User: Which surface does this antibody Fv cover on its target, a PPOX class F420-dependent oxidoreductase from Micrococcales?

Target: MRHELAEKADHEYVSLTTYRRTGEPVATPVWMVRDGDRLLVTTGGASGKVKRLRHTPRVSLAGCDARGRVAPDEVPATAHAVVDASPETRERLDAALKAKYGMKYRLLRLGRRKDAASVALVITDPEH

Starting heavy (HC) and light (LC) chains: VH: QVQLVQSGAEVKKPGASVKVSCKASGYDIIAGPMHWVRQAPGQGLEWMGYIDPDSGTAEYNQKFKDRVTMTRDTSTSTVYMELSSLRSEDTAVYYCARPAVNENGLAYWGQGTLVTVSS VL: DVVMTQSPLSLPVTLGQPASISCRSSQSLLDDDGDTLLHWFQQRPGQSPRRLIYKVSNRASGVPDRFSGSGSGTDFTLKISRVEAEDVGVYYCSQSVEAPRTFGGGTKVEIK

In silico complex, binder last:
Amino acid sequence: MRHELAEKADHEYVSLTTYRRTGEPVATPVWMVRDGDRLLVTTGGASGKVKRLRHTPRVSLAGCDARGRVAPDEVPATAHAVVDASPETRERLDAALKAKYGMKYRLLRLGRRKDAASVALVITDPEH
Amino acid sequence: QVQLVQSGAEVKKPGASVKVSCKASGYDIIAGPMHWVRQAPGQGLEWMGYIDPDSGTAEYNQKFKDRVTMTRDTSTSTVYMELSSLRSEDTAVYYCARPAVNENGLAYWGQGTLVTVSS
Amino acid sequence: DVVMTQSPLSLPVTLGQPASISCRSSQSLLDDDGDTLLHWFQQRPGQSPRRLIYKVSNRASGVPDRFSGSGSGTDFTLKISRVEAEDVGVYYCSQSVEAPRTFGGGTKVEIK
């Protein structure tokens, strides 16, 4: 994994940009963790991010604050993202989120509705 | 300061092809899509499609699908639009344009390239 | 394709007076994420288009606050509270919710 991409996991929040079929960017702040040579994100299975990734797997990542504000000197990293619903990836993601975010993640899980399925986004270097 | 600088005006005959360039500065061109929009004399704006400069894949307006090809050269921060089988109706100013980070719509526009198709 | 219809086609205005431009779409521009993807562009004589407003009402950087946008669903309005000489040009609405992206036919603003 390229250094420019790997460093994005050092931020508390990352602005994840996905794209509409028209090319319109959609940026949302997410929690992000490193898992070996890939990055992982938790998101809702019915989210706009998941819908957009079905047709456009290219994403852009920029460190941000909790409101999604990106510093002027932040350099975005381009990446490839796939949706992964497997139990194995979910278990790794859960463990990594607990390690990085601690009680914040535990509180988020307690507030989550039972009918809201979540999936992992697996983020790797861009395809050339 | 994002700048998009396009190649100069072209005069072509019907049946020929034209390749217009758009050189970007002030940002990394692989960070987002580059769109092409044309404007016939005295007419409105018509979206032609976009290229993802990272992957090199493109999404074309179906009107142009069989005649338009978009490419890029990331080493020179340049994207290209090639339109083949030119007709007099293709006479227009051709613009490259892109969105700003975290904003919608086409925020940055090139200066335009006039392509004239005449016999 | 989503058809964008502007009115009026020509809008002569007196300097310092308000101007209002209407844009209607053939379908709702509300997307699955709750955004309405309607944008406004200005093209001054001999210049490239310039983005004025994005997502109905968000003024682009460097655009004077005399420009404002409103509307929802299929009906949208661009307003100029006090027209200045530099506002002469053609104004286009555009949608980016469905491919292909489409533009209105334009409204020519000129000083009478």
């Amino acid at each position: 994994m390229r250094h420019e991409l790997a460093e994005k996991a050092d931020h508390e929040y990352v602005s994840l940009t996905t794209y509409r079929r028209t090319g319109e960017p959609v940026a949302t702040p997410v929690w992000m963790v490193r898992d070996g040579d890939r990055l992982l994100v938790t998101t809702g299975g019915a989210s706009g991010k998941v819908k957009r990734l079905r047709h456009t797997p290219r994403v852009s990542l920029a460190g941000c604050d909790a409101r999604g504000r990106v510093a002027p000197d932040e350099v975005p990293a381009t990446a490839h993202a796939v949706v992964d619903a497997s139990p194995e990836t979910r278990e790794r993601l859960d463990a990594a989120l607990k390690a990085k975010y601690g009680m914040k993640y535990r509180l988020l899980r307690l507030g989550r509705r039972k009918d809201a399925a979540s999936v992992a986004l697996v983020i790797t270097d861009p395809e050339h | 300061q994002v700048q998009l600088v396009q190649s100069g005006a072209e005069v072509k005959k019907p049946g020929a092809s034209v390749k217009v360039s758009c050189k970007a500065s002030g940002y990394d061109i692989i960070a987002g899509p580059m769109h092409w929009v044309r404007q016939a004399p005295g007419q409105g704006l018509e979206w032609m499609g976009y290229i993802d400069p990272d992957s090199g894949t493109a999404e074309y307006n179906q009107k142009f699908k069989d005649r338009v090809t978009m490419t890029r050269d990331t080493s020179t921060s340049t994207v290209y639009m090639e339109l083949s089988s030119l007709r007099s109706e293709d006479t227009a100013v051709y613009y490259c344009a892109r969105p700003a980070v975290n904003e919608n719509g086409l925020a940055y526009w090139g200066q335009g390239t006039l392509v004239t198709v005449s016999s | 394709d989503v058809v964008m219809t502007q009115s009026p086609l020509s809008l002569p205005v007196t300097l310092g007076q308000p101007a209002s431009i209407s844009c209607r779409s053939s379908q709702s521009l509300l997307d699955d994420d709750g955004d309405t993807l309607l944008h406004w562009f200005q093209q001054r004589p001999g210049q490239s288009p310039r983005r004025l407003i994005y997502k109905v009402s968000n003024r682009a950087s460097g655009v004077p606050d005399r420009f404002s946008g409103s509307g929802s669903g299929t009906d949208f309005t661009l307003k100029i509270s006090r027209v200045e000489a530099e506002d002469v040009g053609v104004y286009y609405c555009s949608q980016s919710v469905e491919a292909p992206r489409t533009f209105g036919g334009g409204t020519k603003v000129e000083i009478k």

Advisor: It covers the strands and turn from Y19 to P25, plus nearby R58, with LC aspartates meeting R20, K51 and R52. Numbering is sequential along each chain, and residues without HC or LC belong to the target. All structures and binding effects here are computed predictions, not measurements.

User: Evaluate the effect of HC G105D on affinity.

Advisor: Predicted affinity decreases. This CDR-H3 glycine hydrogen-bonds to E24 through its backbone, while the variant cannot be placed reliably. Aspartate may crowd the spot and repel E24. The starting design remains the template.

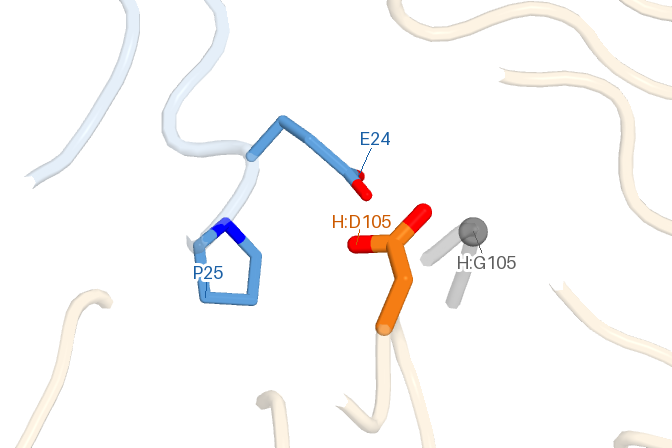
HC G105D near target E24 and P25, with the old side chain gray, the new one orange and target residues blue. Throughout, dashed lines are the polar contacts of just the one model drawn; a bond that most other predictions lack is treated as absent in the text.

User: Would HC P33R with HC G105N be worth keeping?

Advisor: No, predicted binding declines sharply. HC P33, in CDR-H1, rests against Y19 and G23, but the variant's pose is uncertain. Arginine might repel R58, or asparagine might not fit the glycine's space; the pair leaves this unresolved.

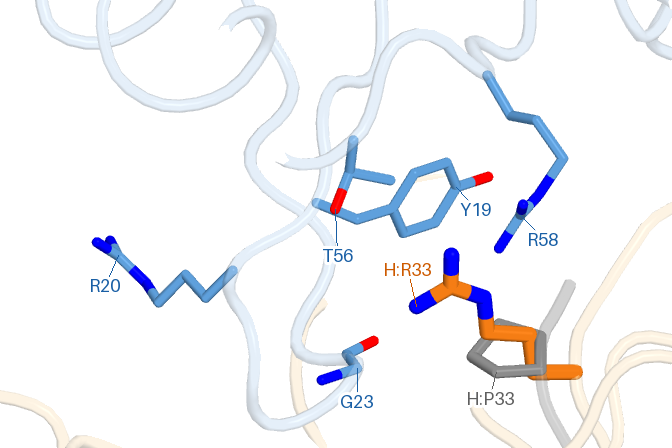
HC P33R among target Y19, R20, G23, T56 and R58.

User: True or false: LC D31Q strengthens binding.

Advisor: True, modelled binding improves, and this becomes the template. In CDR-L1, a salt bridge to R20 becomes a hydrogen bond, with packing retained. Neutral glutamine may suit a loop already rich in aspartates. The heavy chain's contacts also shift: HC I30 gains P126 and H128, and HC D54 bonds to the E127 backbone, while contacts with Y19 and P25 are lost. The benefit may therefore not be local.

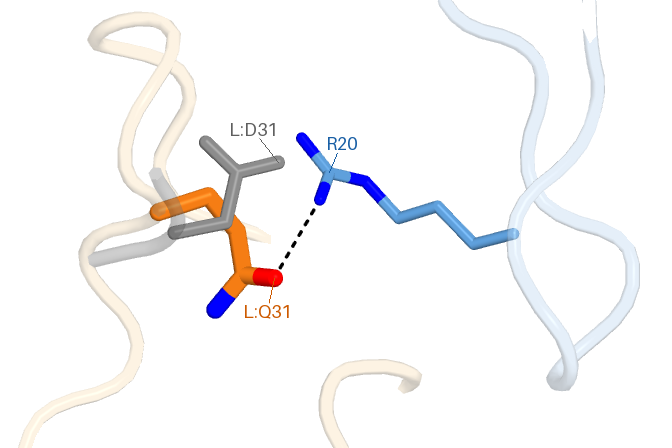
LC D31Q beside target R20, with the old binder laid onto the new pose.

User: What is the expected outcome of HC D52E with LC S96H?

Advisor: Binding is likely much impaired, and the variant has no dependable placement. In the template, HC D52 in CDR-H2 forms a salt bridge with R58, and LC S96 in CDR-L3 hydrogen-bonds to T22 and E24. Both replacements are larger and could disturb closely fitted polar contacts, though either might be responsible.

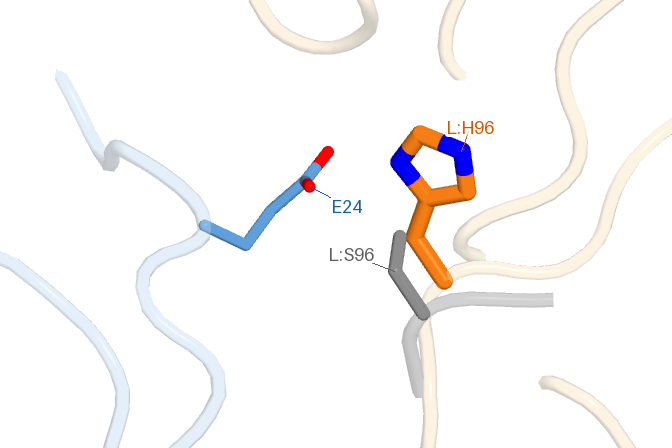
LC S96H next to target E24.

User: If we swap in HC G32S and HC G105D, does the binder hold on differently?

Advisor: Yes, it is predicted to lose much of its hold. These glycines only graze R58 and E24, respectively, and the variant's position is unclear. HC G105D is already unfavorable alone on the earlier template, so the serine's share is unknown.

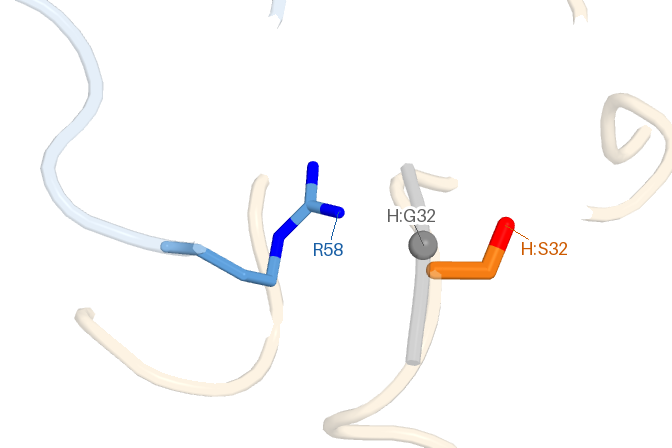
HC G32S near target R58, with the variant laid onto the earlier design's pose.

User: Will the target be bound less tightly after HC I30Y?

Advisor: Yes, less tightly in the prediction. The CDR-H1 isoleucine lies against both P126 and H128, whereas tyrosine keeps only H128. HC D54 picks up P126, but HC A31 loses its backbone hydrogen bond to R58. The larger ring may nudge the loop out of place.

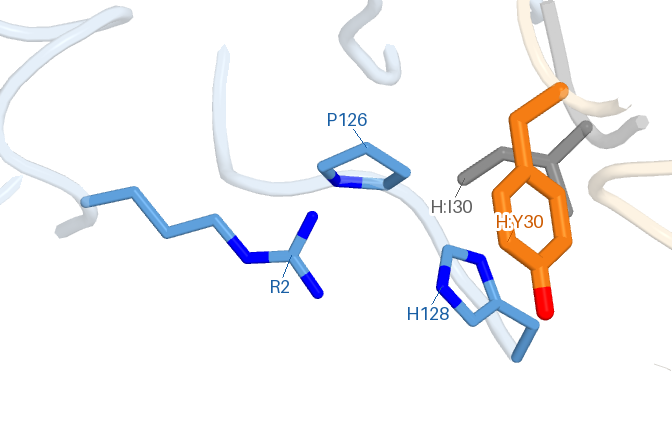
HC I30Y with target R2, P126 and H128.

User: How does HC N102T affect affinity?

Advisor: Computed affinity decreases. This CDR-H3 asparagine hydrogen-bonds to T17, while threonine merely brushes T17 and P25, probably because its polar group has less reach. HC N104 gains a bond to the P25 backbone, but HC I30 and HC R72 lose contact with H128.

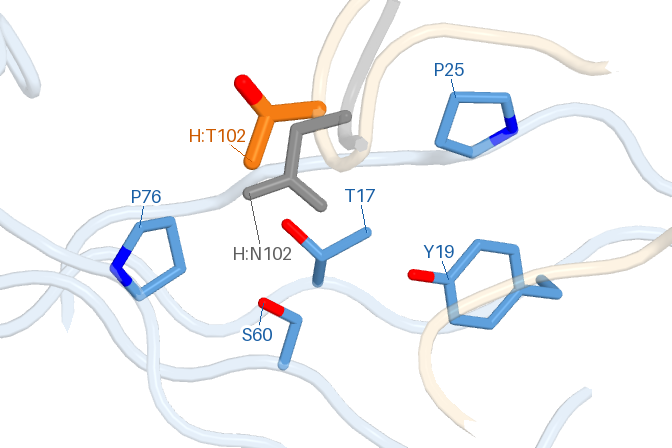
HC N102T near target T17, Y19 and P25.

User: Is the combination of HC N102R and LC D33Y worth adopting?

Advisor: No, predicted binding declines. Arginine trades the T17 bond for hydrogen bonds to S15 and the G68 backbone, and lies against A27 and V70. Tyrosine, in CDR-L1, exchanges a salt bridge with R20 for packing against V26 and T28. The new contacts apparently fail to repay those lost, though neither substitution can be singled out.

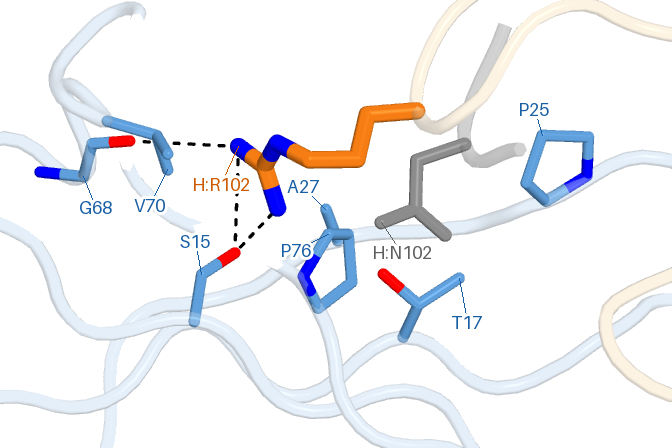
HC N102R among target S15, T17, A27, G68 and V70.

User: True or false: HC G32E tightens binding.

Advisor: False; predicted binding gets far weaker. The CDR-H1 glycine sits at the edge of R58, so an acid might seem attractive, yet no trustworthy pose emerges. Together with the serine-containing variant, this suggests the loop needs glycine's small size or backbone freedom.

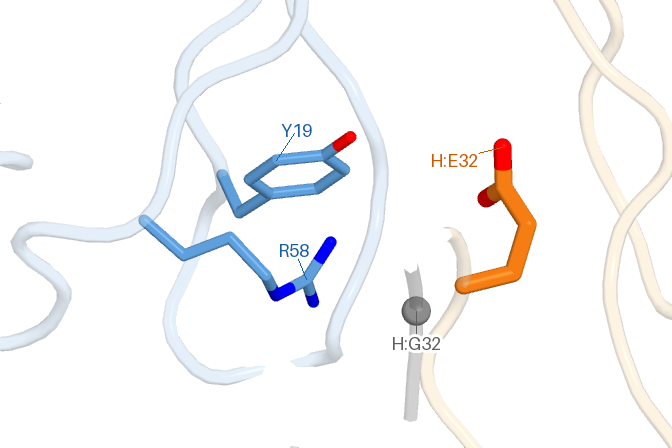
HC G32E near target Y19 and R58.

User: Report the expected outcome of HC G105I relative to the template.

Advisor: Binding is likely severely impaired. Glycine's faint contact with E24 gives way to an uncertain binding arrangement. Acidic, neutral polar and hydrophobic replacements all appear in poorer variants, which points to space or loop shape more than charge alone.

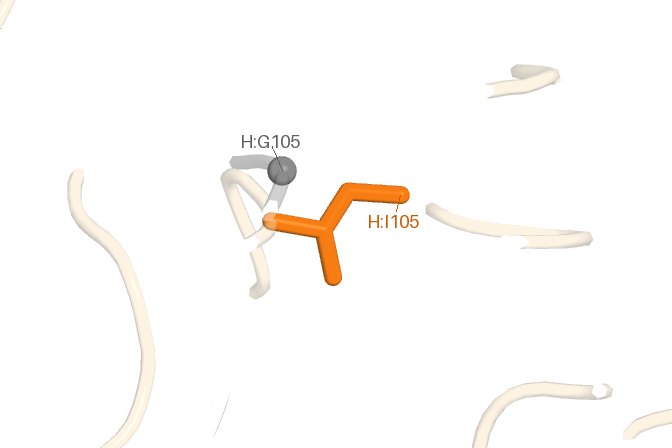
HC G105I, with the variant laid onto the earlier design's pose and no target residue close enough to draw.

User: Does swapping in LC V97S change the binder's hold?

Advisor: Yes, the modelled hold weakens. Both residues make only glancing contact with T22 from CDR-L3, so local contacts do not explain it. Farther away, the hydrogen bonds from HC A31 to R58 and HC R72 to H128 disappear.

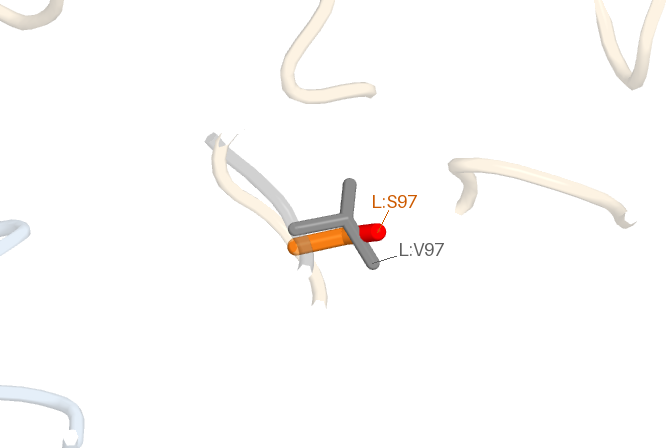
LC V97S, with no target residue close enough to draw.

User: Will binding be less tight after LC A99L?

Advisor: No, it is predicted to be tighter, and the substitution joins the template. Alanine in CDR-L3 hardly reaches T22, whereas leucine settles against both R21 and T22. It plausibly fills spare room and covers the nonpolar portions of these side chains.

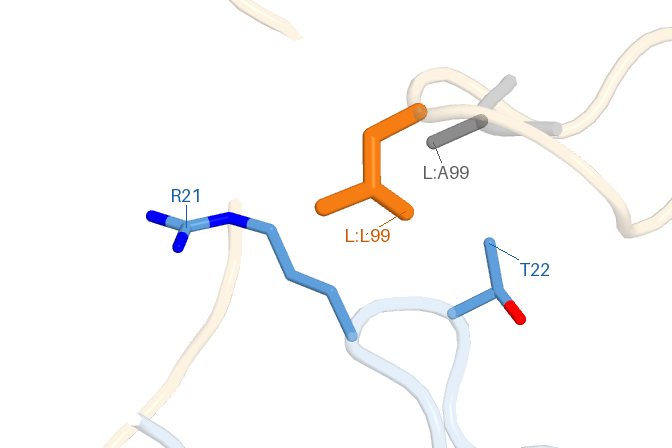
LC A99L beside target R21 and T22.

User: Evaluate HC P33Y together with HC S55L.

Advisor: Predicted affinity increases greatly, and both enter the template. Proline at this stage only skims G23 and R58, while tyrosine packs against both and Y19. In CDR-H2, serine's marginal contact with E127 becomes leucine packing against P57 and H80. HC I30 gains a backbone bond to R58, and HC D54 bonds to H80 and sheds an unfavorable approach to E127, although LC H39 loses a bond to E24. Fuller packing probably helps, but the credit belongs to the pair.

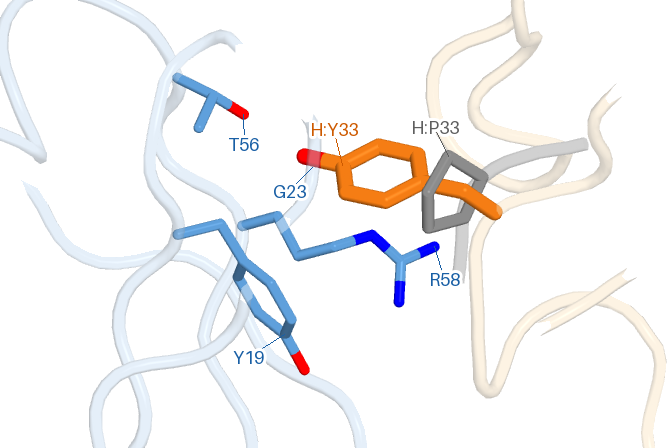
HC P33Y among target Y19, G23, T56 and R58.

User: Would HC D52W be worth keeping?

Advisor: No, computed binding declines steeply. Tryptophan lies against Y19, T56 and R58 but gives up aspartate's salt bridge. HC D54 pairs with R58 instead and loses its H80 bond, while HC Y33 loses its R58 packing. With the earlier glutamate-containing variant, this suggests a short acid fits best here.

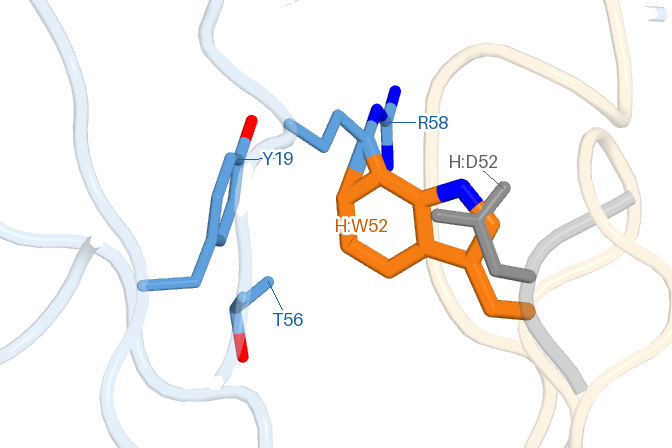
HC D52W with target Y19, T56 and R58.

User: Which design comes out best overall?

Advisor: The one carrying LC D31Q, LC A99L, HC P33Y and HC S55L. Its predicted binding is far better than the starting design's, with a confidently modelled interface.

Final sequence: VH: QVQLVQSGAEVKKPGASVKVSCKASGYDIIAGYMHWVRQAPGQGLEWMGYIDPDLGTAEYNQKFKDRVTMTRDTSTSTVYMELSSLRSEDTAVYYCARPAVNENGLAYWGQGTLVTVSS VL: DVVMTQSPLSLPVTLGQPASISCRSSQSLLQDDGDTLLHWFQQRPGQSPRRLIYKVSNRASGVPDRFSGSGSGTDFTLKISRVEAEDVGVYYCSQSVELPRTFGGGTKVEIK

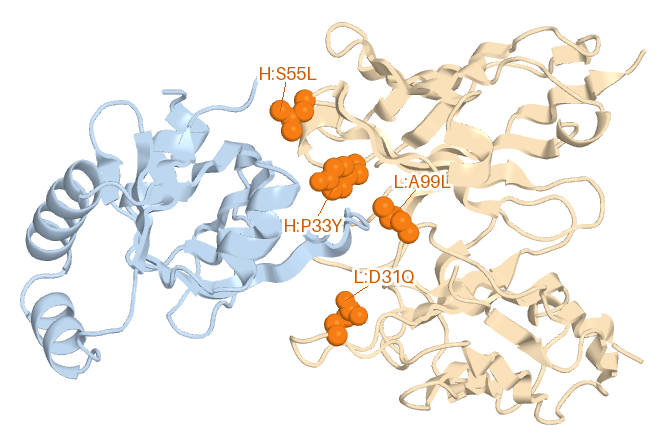
The final complex, with the target pale blue, the binder pale orange and side chains that differ from the start as orange spheres.

User: What does this target want from a binder?

Advisor: The predictions favor closely fitted polar contacts surrounded by packing. R58 takes a short acid at HC D52, and R20 takes LC Q31 alongside the acidic LC D32 and LC D33. E24 is held by HC N104, LC S96 and LC R101, and T17 by the amide of HC N102.

Around these, the favored side chains are leucine at LC 99 against R21 and T22, isoleucine at HC 30 against P126 and H128, and, as a pair, tyrosine at HC 33 over Y19, G23 and R58 with leucine at HC 55 against P57 and H80.

The predictions argue against replacing HC G32, HC G105 or LC V97, putting large rings at HC 30 or HC 52, and trading established polar bonds merely for more contact.